Nanobody variants against the PRDM6 SET domain

The target was the SET domain of human PRDM6, a putative histone-lysine N-methyltransferase.

Target sequence: REVCLCTSTVPGLAYGICAAQRIQQGTWIGPFQGVLLPPEKVQAGAVRNTQHLWEIYDQDGTLQHFIDGGEPSKSSWMRYIRCARHCGEQNLTVVQYRSNIFYRACIDIPRGTELLVWYN

Starting nanobody, numbered sequentially along the chain: EVQLVESGGGLVQPGRSLTLSCAASGFTVSNKRMGWYRQAPGKQRELVALIIGSLTNYADSVKGRFTISRDNAKNSIYLQMNSLRPEDTALYYCAKWHQGRGLTEERVVEYWGQGTQVTVSS

All structures and outcomes here were predicted by computation, and none was tested experimentally.

The first design carried two CDR3 mutations, R107E and V108N, and ranked lower than the starting nanobody, which remained the baseline. Binder R107 had hydrogen-bonded to the backbone of target C83 and A84 and rested against R85, while binder V108 lay against target W118 and Y119. The mutant could not be placed reliably, and the effect of the charge reversal could not be separated from that of losing a hydrophobic side chain.

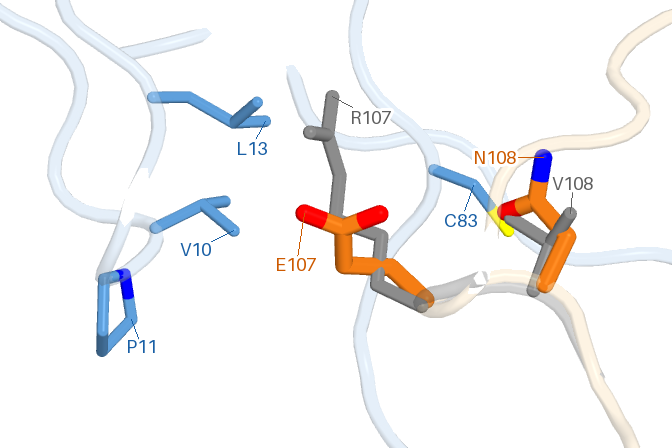
R107E and V108N near target V10, P11, L13 and C83, with the old binder laid onto the new pose, old side chains gray, new ones orange and target residues blue. Here and below, any dashes link polar atoms that lie close in one sampled model; a bond that most other predictions lack is treated as absent in the text.

With N57L in CDR2 and H98Y in CDR3, predicted binding was greatly improved, and this design became the baseline. Binder H98 had contacted target Y119, whereas the larger Y98 ring spanned W118, Y119 and N120. Binder L57 gave up the asparagine's hydrogen bond to the target V47 backbone and only grazed V42 and Q43. The broader aromatic contact was a plausible contributor, but the pose also shifted and neither mutation was tested alone.

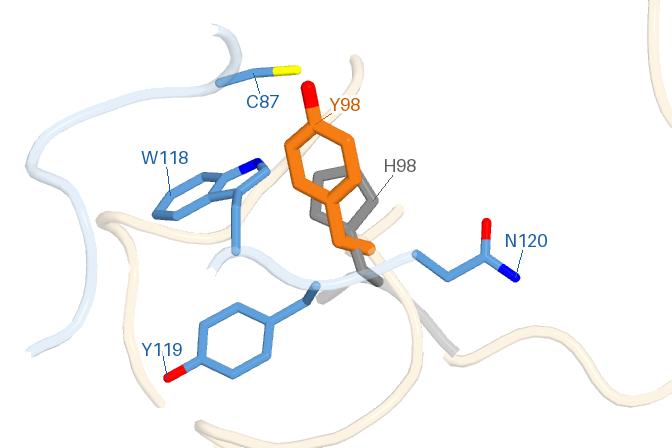
H98Y beside target C87, W118, Y119 and N120.

G102S in CDR3 sharply reduced predicted binding. The glycine had made only glancing contact with target Q51 and L53. Serine formed a backbone hydrogen bond with target L53, hydrogen-bonded to E55 and touched F66. Meanwhile, neighbouring binder R101 lost its contacts with target H52 and L53 and its hydrogen bond to Y119. A small polar group beside hydrophobic L53 and F66 may have been poor compensation.

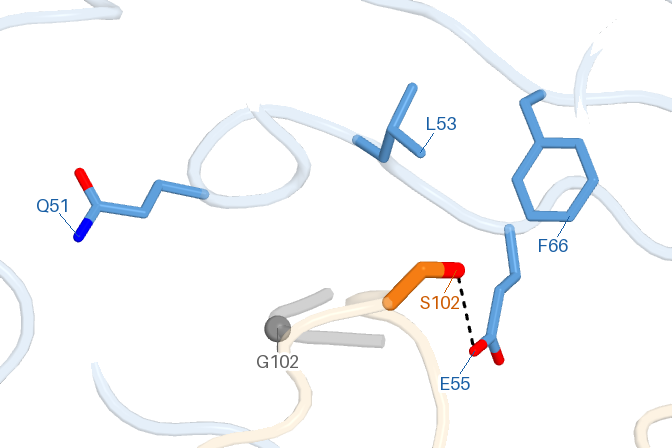
G102S with target Q51, L53, E55 and F66.

The CDR3 mutation R101G ranked slightly lower. Arginine had stretched along target H52, L53, W54 and Y119, hydrogen-bonding to Y119, and glycine hardly reached that surface. The penalty was small for so much lost contact, perhaps because a more flexible loop could settle differently. Elsewhere, binder N31 gained a backbone hydrogen bond to target Y57.

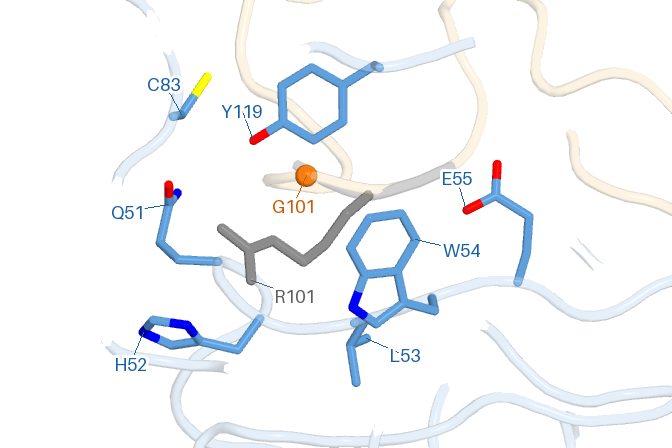
R101G among target Q51 to E55, C83 and Y119.

Predicted binding was greatly reduced by R107W. The baseline arginine hydrogen-bonded to the backbone of target A84, while tryptophan leaned on C83 without that bond. Binder V108 also lost contact with target W118. This target loop seemed better served by a flexible hydrogen-bond donor than by a bulky ring.

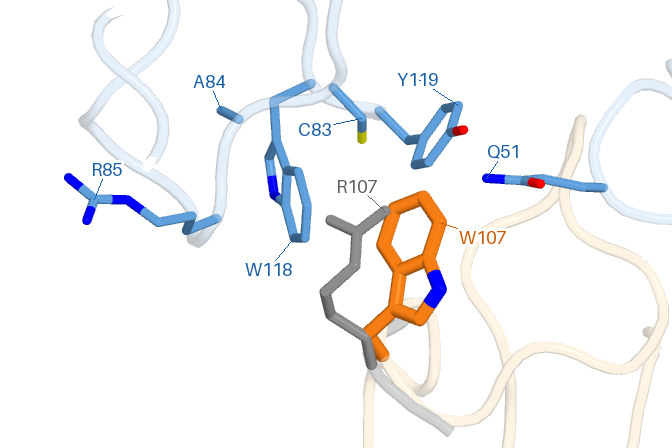
R107W with target Q51, C83, A84, R85, W118 and Y119.

The design with Y98T ranked lower. Of the tyrosine's contacts with target W118, Y119 and N120, the short threonine kept only N120, and binder R107 lost its hydrogen bond to the target A84 backbone. This suggested that a large ring at binder position 98 was useful for reaching the target's aromatic residues.

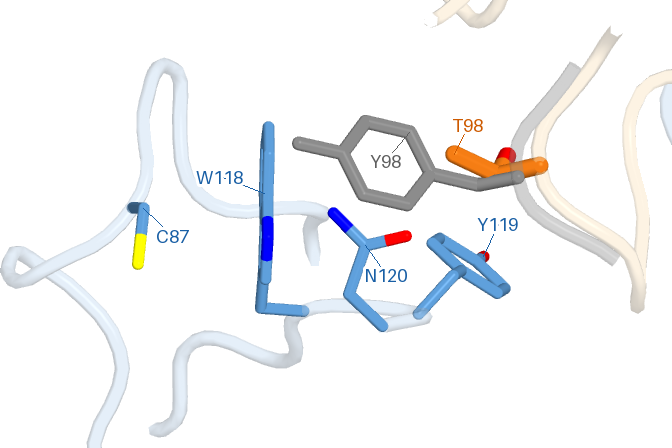
Y98T beside target C87, W118, Y119 and N120.

R101T ranked far below the baseline. No dependable pose emerged to show what had become of the arginine's contacts with target H52, L53, W54 and Y119. Loss of length alone was an unlikely explanation, since glycine had cost much less. The branched threonine may have constrained the loop unfavorably in this sequence.

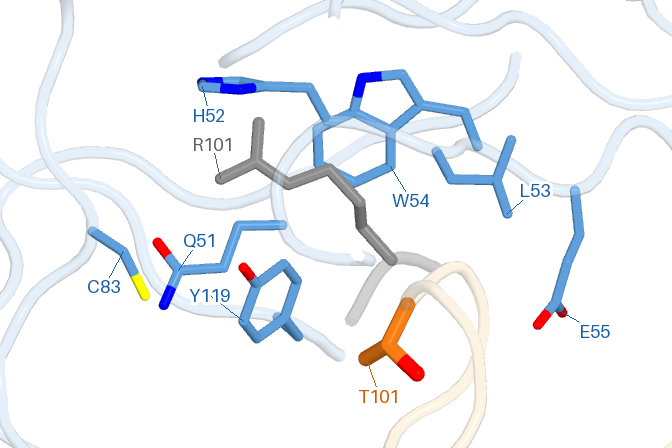
R101T with target Q51 to E55, C83 and Y119.

In CDR1, N31Y reduced predicted binding. Asparagine had touched target G61, and tyrosine covered more of the same loop, from D60 to T62. However, binder L55 lost contact with target V42, and binder T104 lost its hydrogen bond to target T50. The ring may have been accommodated at the expense of the fit elsewhere.

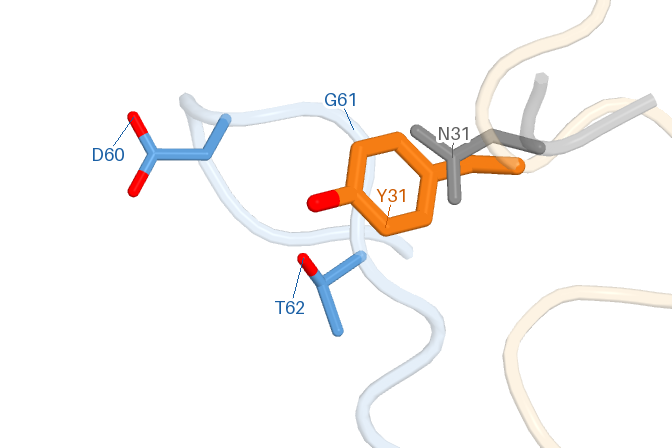
N31Y next to target D60, G61 and T62.

Combining R101T with L103D in CDR3 greatly reduced predicted binding. Binder L103 had rested against target T50 and F66, a setting unlikely to suit a charged aspartate, but the mutant's placement was too uncertain to interpret. Because R101T alone had already ranked far lower, the effect of L103D remained unknown.

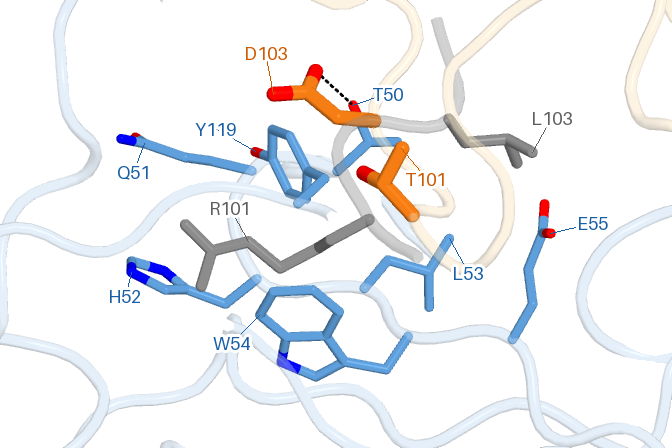
R101T and L103D with target T50 to E55 and Y119.

With R101M, the design ranked lower. Methionine preserved the arginine's packing against target H52, L53, W54 and Y119, but lacked its charge and its hydrogen bond to Y119. That hinted at a role for the polar tip when a long side chain occupied this site, although the contacts did not explain why glycine had been tolerated better.

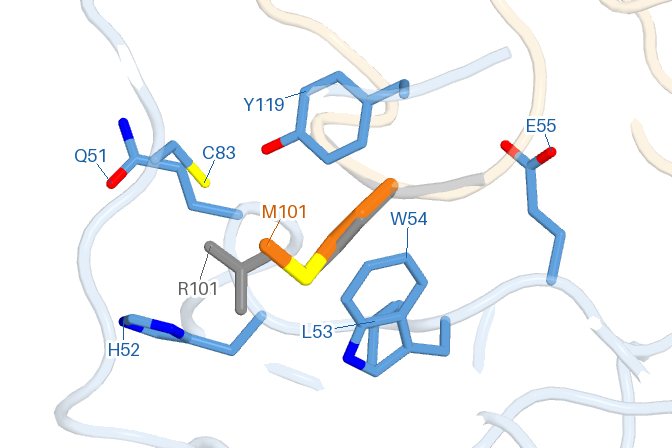
R101M among target Q51 to E55, C83 and Y119.

Pairing L55V in CDR2 with L103G in CDR3 slightly reduced predicted binding. Binder V55 kept the leucine's contacts with target V42, Q43 and F66 and added P39. Binder G103 exchanged side-chain contact with target T50 and F66 for a backbone hydrogen bond to H52. The pose moved too, drawing binder I52 away from target Y57 and L63, so the small loss could not be assigned to either mutation.

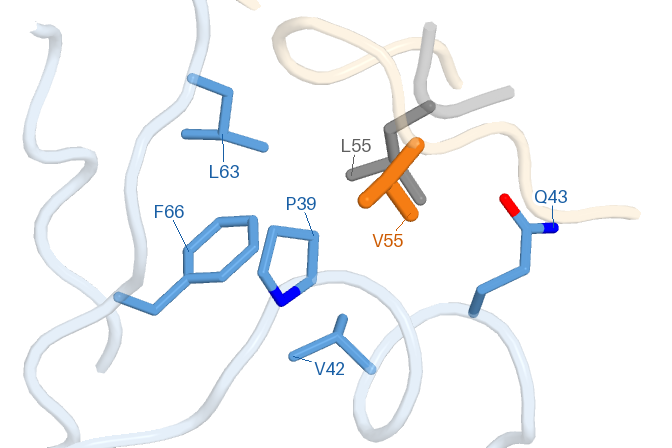
L55V with target P39, V42, Q43, L63 and F66.

Predicted binding was essentially unchanged by the CDR3 pair Q99R and R101T. Binder R99 kept the glutamine's backbone hydrogen bond with target N120, lay against Y57 instead of hydrogen-bonding to it, and gained a hydrogen bond to target Q96. Binder T101 hydrogen-bonded to the backbone of target T50, Q51 and L53. Since R101T alone had ranked far lower, Q99R appeared to compensate for it, possibly by giving the loop another anchor. The pair was not carried forward.

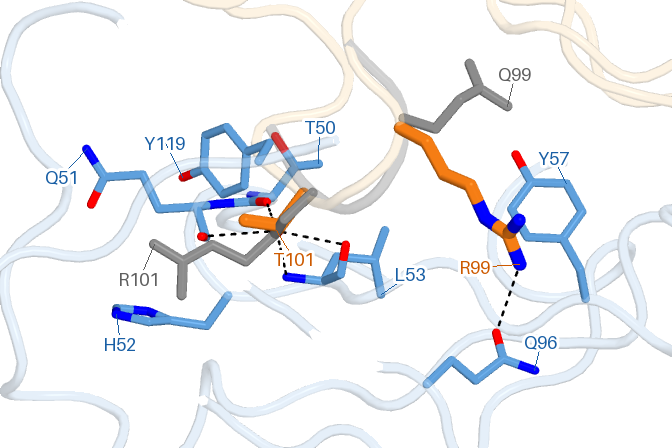
Q99R and R101T with target T50 to L53, Y57, Q96 and Y119.

G102M improved predicted binding and joined the baseline. Where glycine had scarcely met the target, methionine lay against T50, L53 and F66 and formed a backbone hydrogen bond with L53. Serine had made the same bond, and in both designs binder R101 lost contact with target H52 and L53. The difference therefore probably came from the long nonpolar side chain, a better match for target L53 and F66.

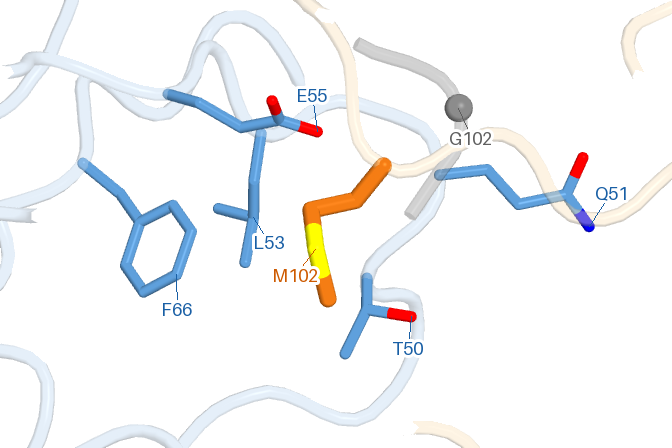
G102M with target T50, Q51, L53, E55 and F66.

On this baseline, L55V alone left predicted binding about the same and was not kept. Valine retained contact with target F66 and traded the helical residues V42 and Q43 for P39, while binder V108 lost contact with target Y119. The site appeared to accept a smaller aliphatic side chain.

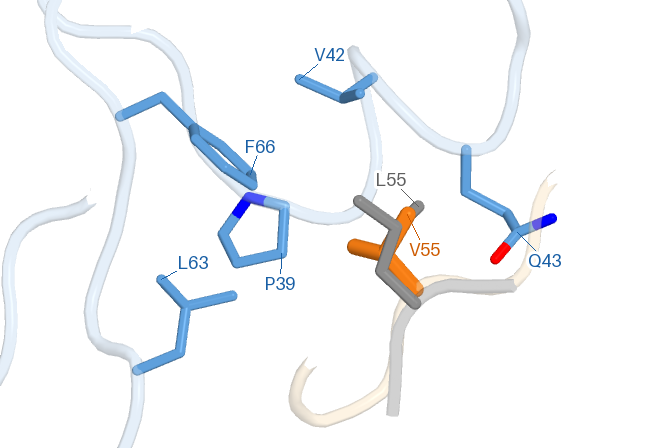
L55V beside target P39, V42, Q43, L63 and F66.

A design with R101Y and E105T, both in CDR3, ranked far lower. Binder R101 had hydrogen-bonded to target Y119 and the Q51 backbone. Tyrosine kept contact with target W54 but otherwise lay among E55, I56, Y57, V94, Q96 and I101. Binder T105 formed a backbone hydrogen bond with target Q51, which the glutamate had only brushed. The pose changed and binder N31 left target G61, so the new contacts may have come with a poorer overall fit. Neither mutation's share was isolated.

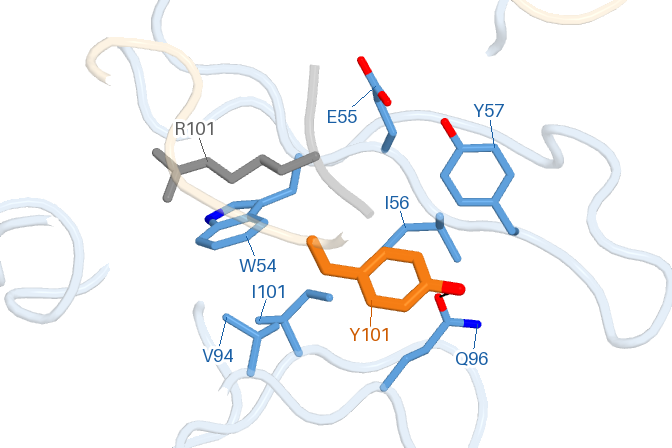
R101Y with target W54 to Y57, V94, Q96 and I101, with the old binder laid onto the new pose.

The design with I52L in CDR2 and V108F in CDR3 ranked higher and became the baseline. Binder L52 kept the isoleucine's contacts with target E55, Y57 and L63 and also reached F66. Binder F108 kept the valine's contacts with target W118 and Y119 and added C83. Both mutations extended nonpolar packing without disturbing other contacts, and either or both could have accounted for the gain.

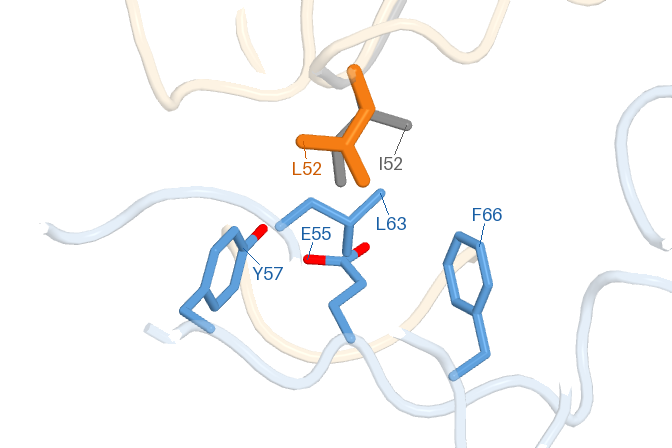
I52L with target E55, Y57, L63 and F66.

Together, L55I and M102A greatly reduced predicted binding. Binder A102 still hydrogen-bonded through its backbone to target L53, but lost the methionine's contact with F66 and its backbone hydrogen bond to E55. Binder I55 exchanged target Q43 for P39 and L63, and binder L52 slipped off target F66. Thinner coverage of F66 was a plausible cause, consistent with the serine result at binder position 102, though L55I could also have contributed.

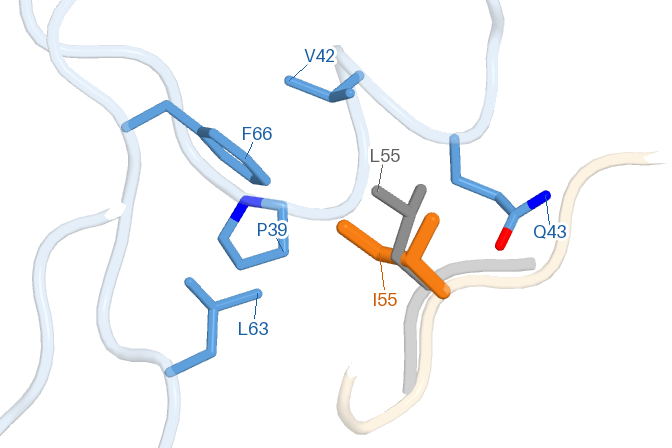
L55I with target P39, V42, Q43, L63 and F66.

L55P ranked lower than the baseline. Proline touched target P39, L63 and F66, giving up the leucine's contacts with V42 and Q43. Valine had lost those same contacts without penalty, so proline's constraint on the CDR2 backbone seemed a likelier cause. Binder M102 also lost its backbone hydrogen bond to target E55.

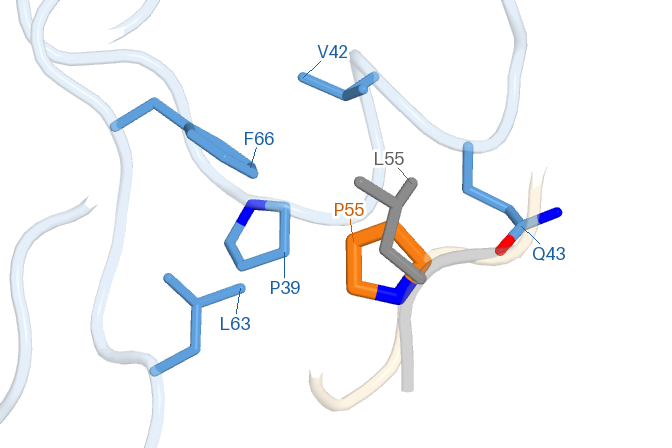
L55P beside target P39, V42, Q43, L63 and F66.

The best design overall carried I52L, N57L, H98Y, G102M and V108F. It ranked far higher than the starting nanobody, and its interface was predicted with confidence.

Final sequence: EVQLVESGGGLVQPGRSLTLSCAASGFTVSNKRMGWYRQAPGKQRELVALILGSLTLYADSVKGRFTISRDNAKNSIYLQMNSLRPEDTALYYCAKWYQGRMLTEERFVEYWGQGTQVTVSS

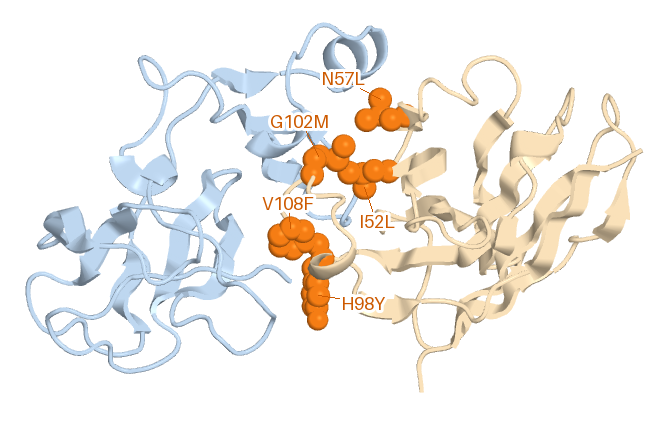
The whole final complex, with the target pale blue, the binder pale orange and side chains that differ from the start as orange spheres.

Against this target, the predictions favored an interface carried mainly by CDR3, with the backbone of binder G100 and M102 hydrogen-bonded to the target strand from L53 to E55. They favored nonpolar side chains around target F66: a long methionine at binder position 102, leucine at 52, and leucine or valine at 55. Against target W118 and Y119 they favored aromatic rings, tyrosine at binder position 98 and phenylalanine at 108. L52 and F108 were only tested together, and the contribution of binder L57 was never isolated.

The preferred polar contacts came from binder R107 at the backbone of target A84 and R85, and from binder R101 at target Y119 and the Q51 backbone, although threonine at 101 was tolerated alongside Q99R. The salt bridge from binder R33 to target E55 was present in both the starting and final designs but was not probed by mutation.

In the binder, the predictions argued against serine at 102, threonine at 98, tryptophan at 107, tyrosine at 31, proline at 55 and the single replacements tried at 101. Added contacts were not enough in themselves, as several designs that gained them locally lost others nearby and ranked lower.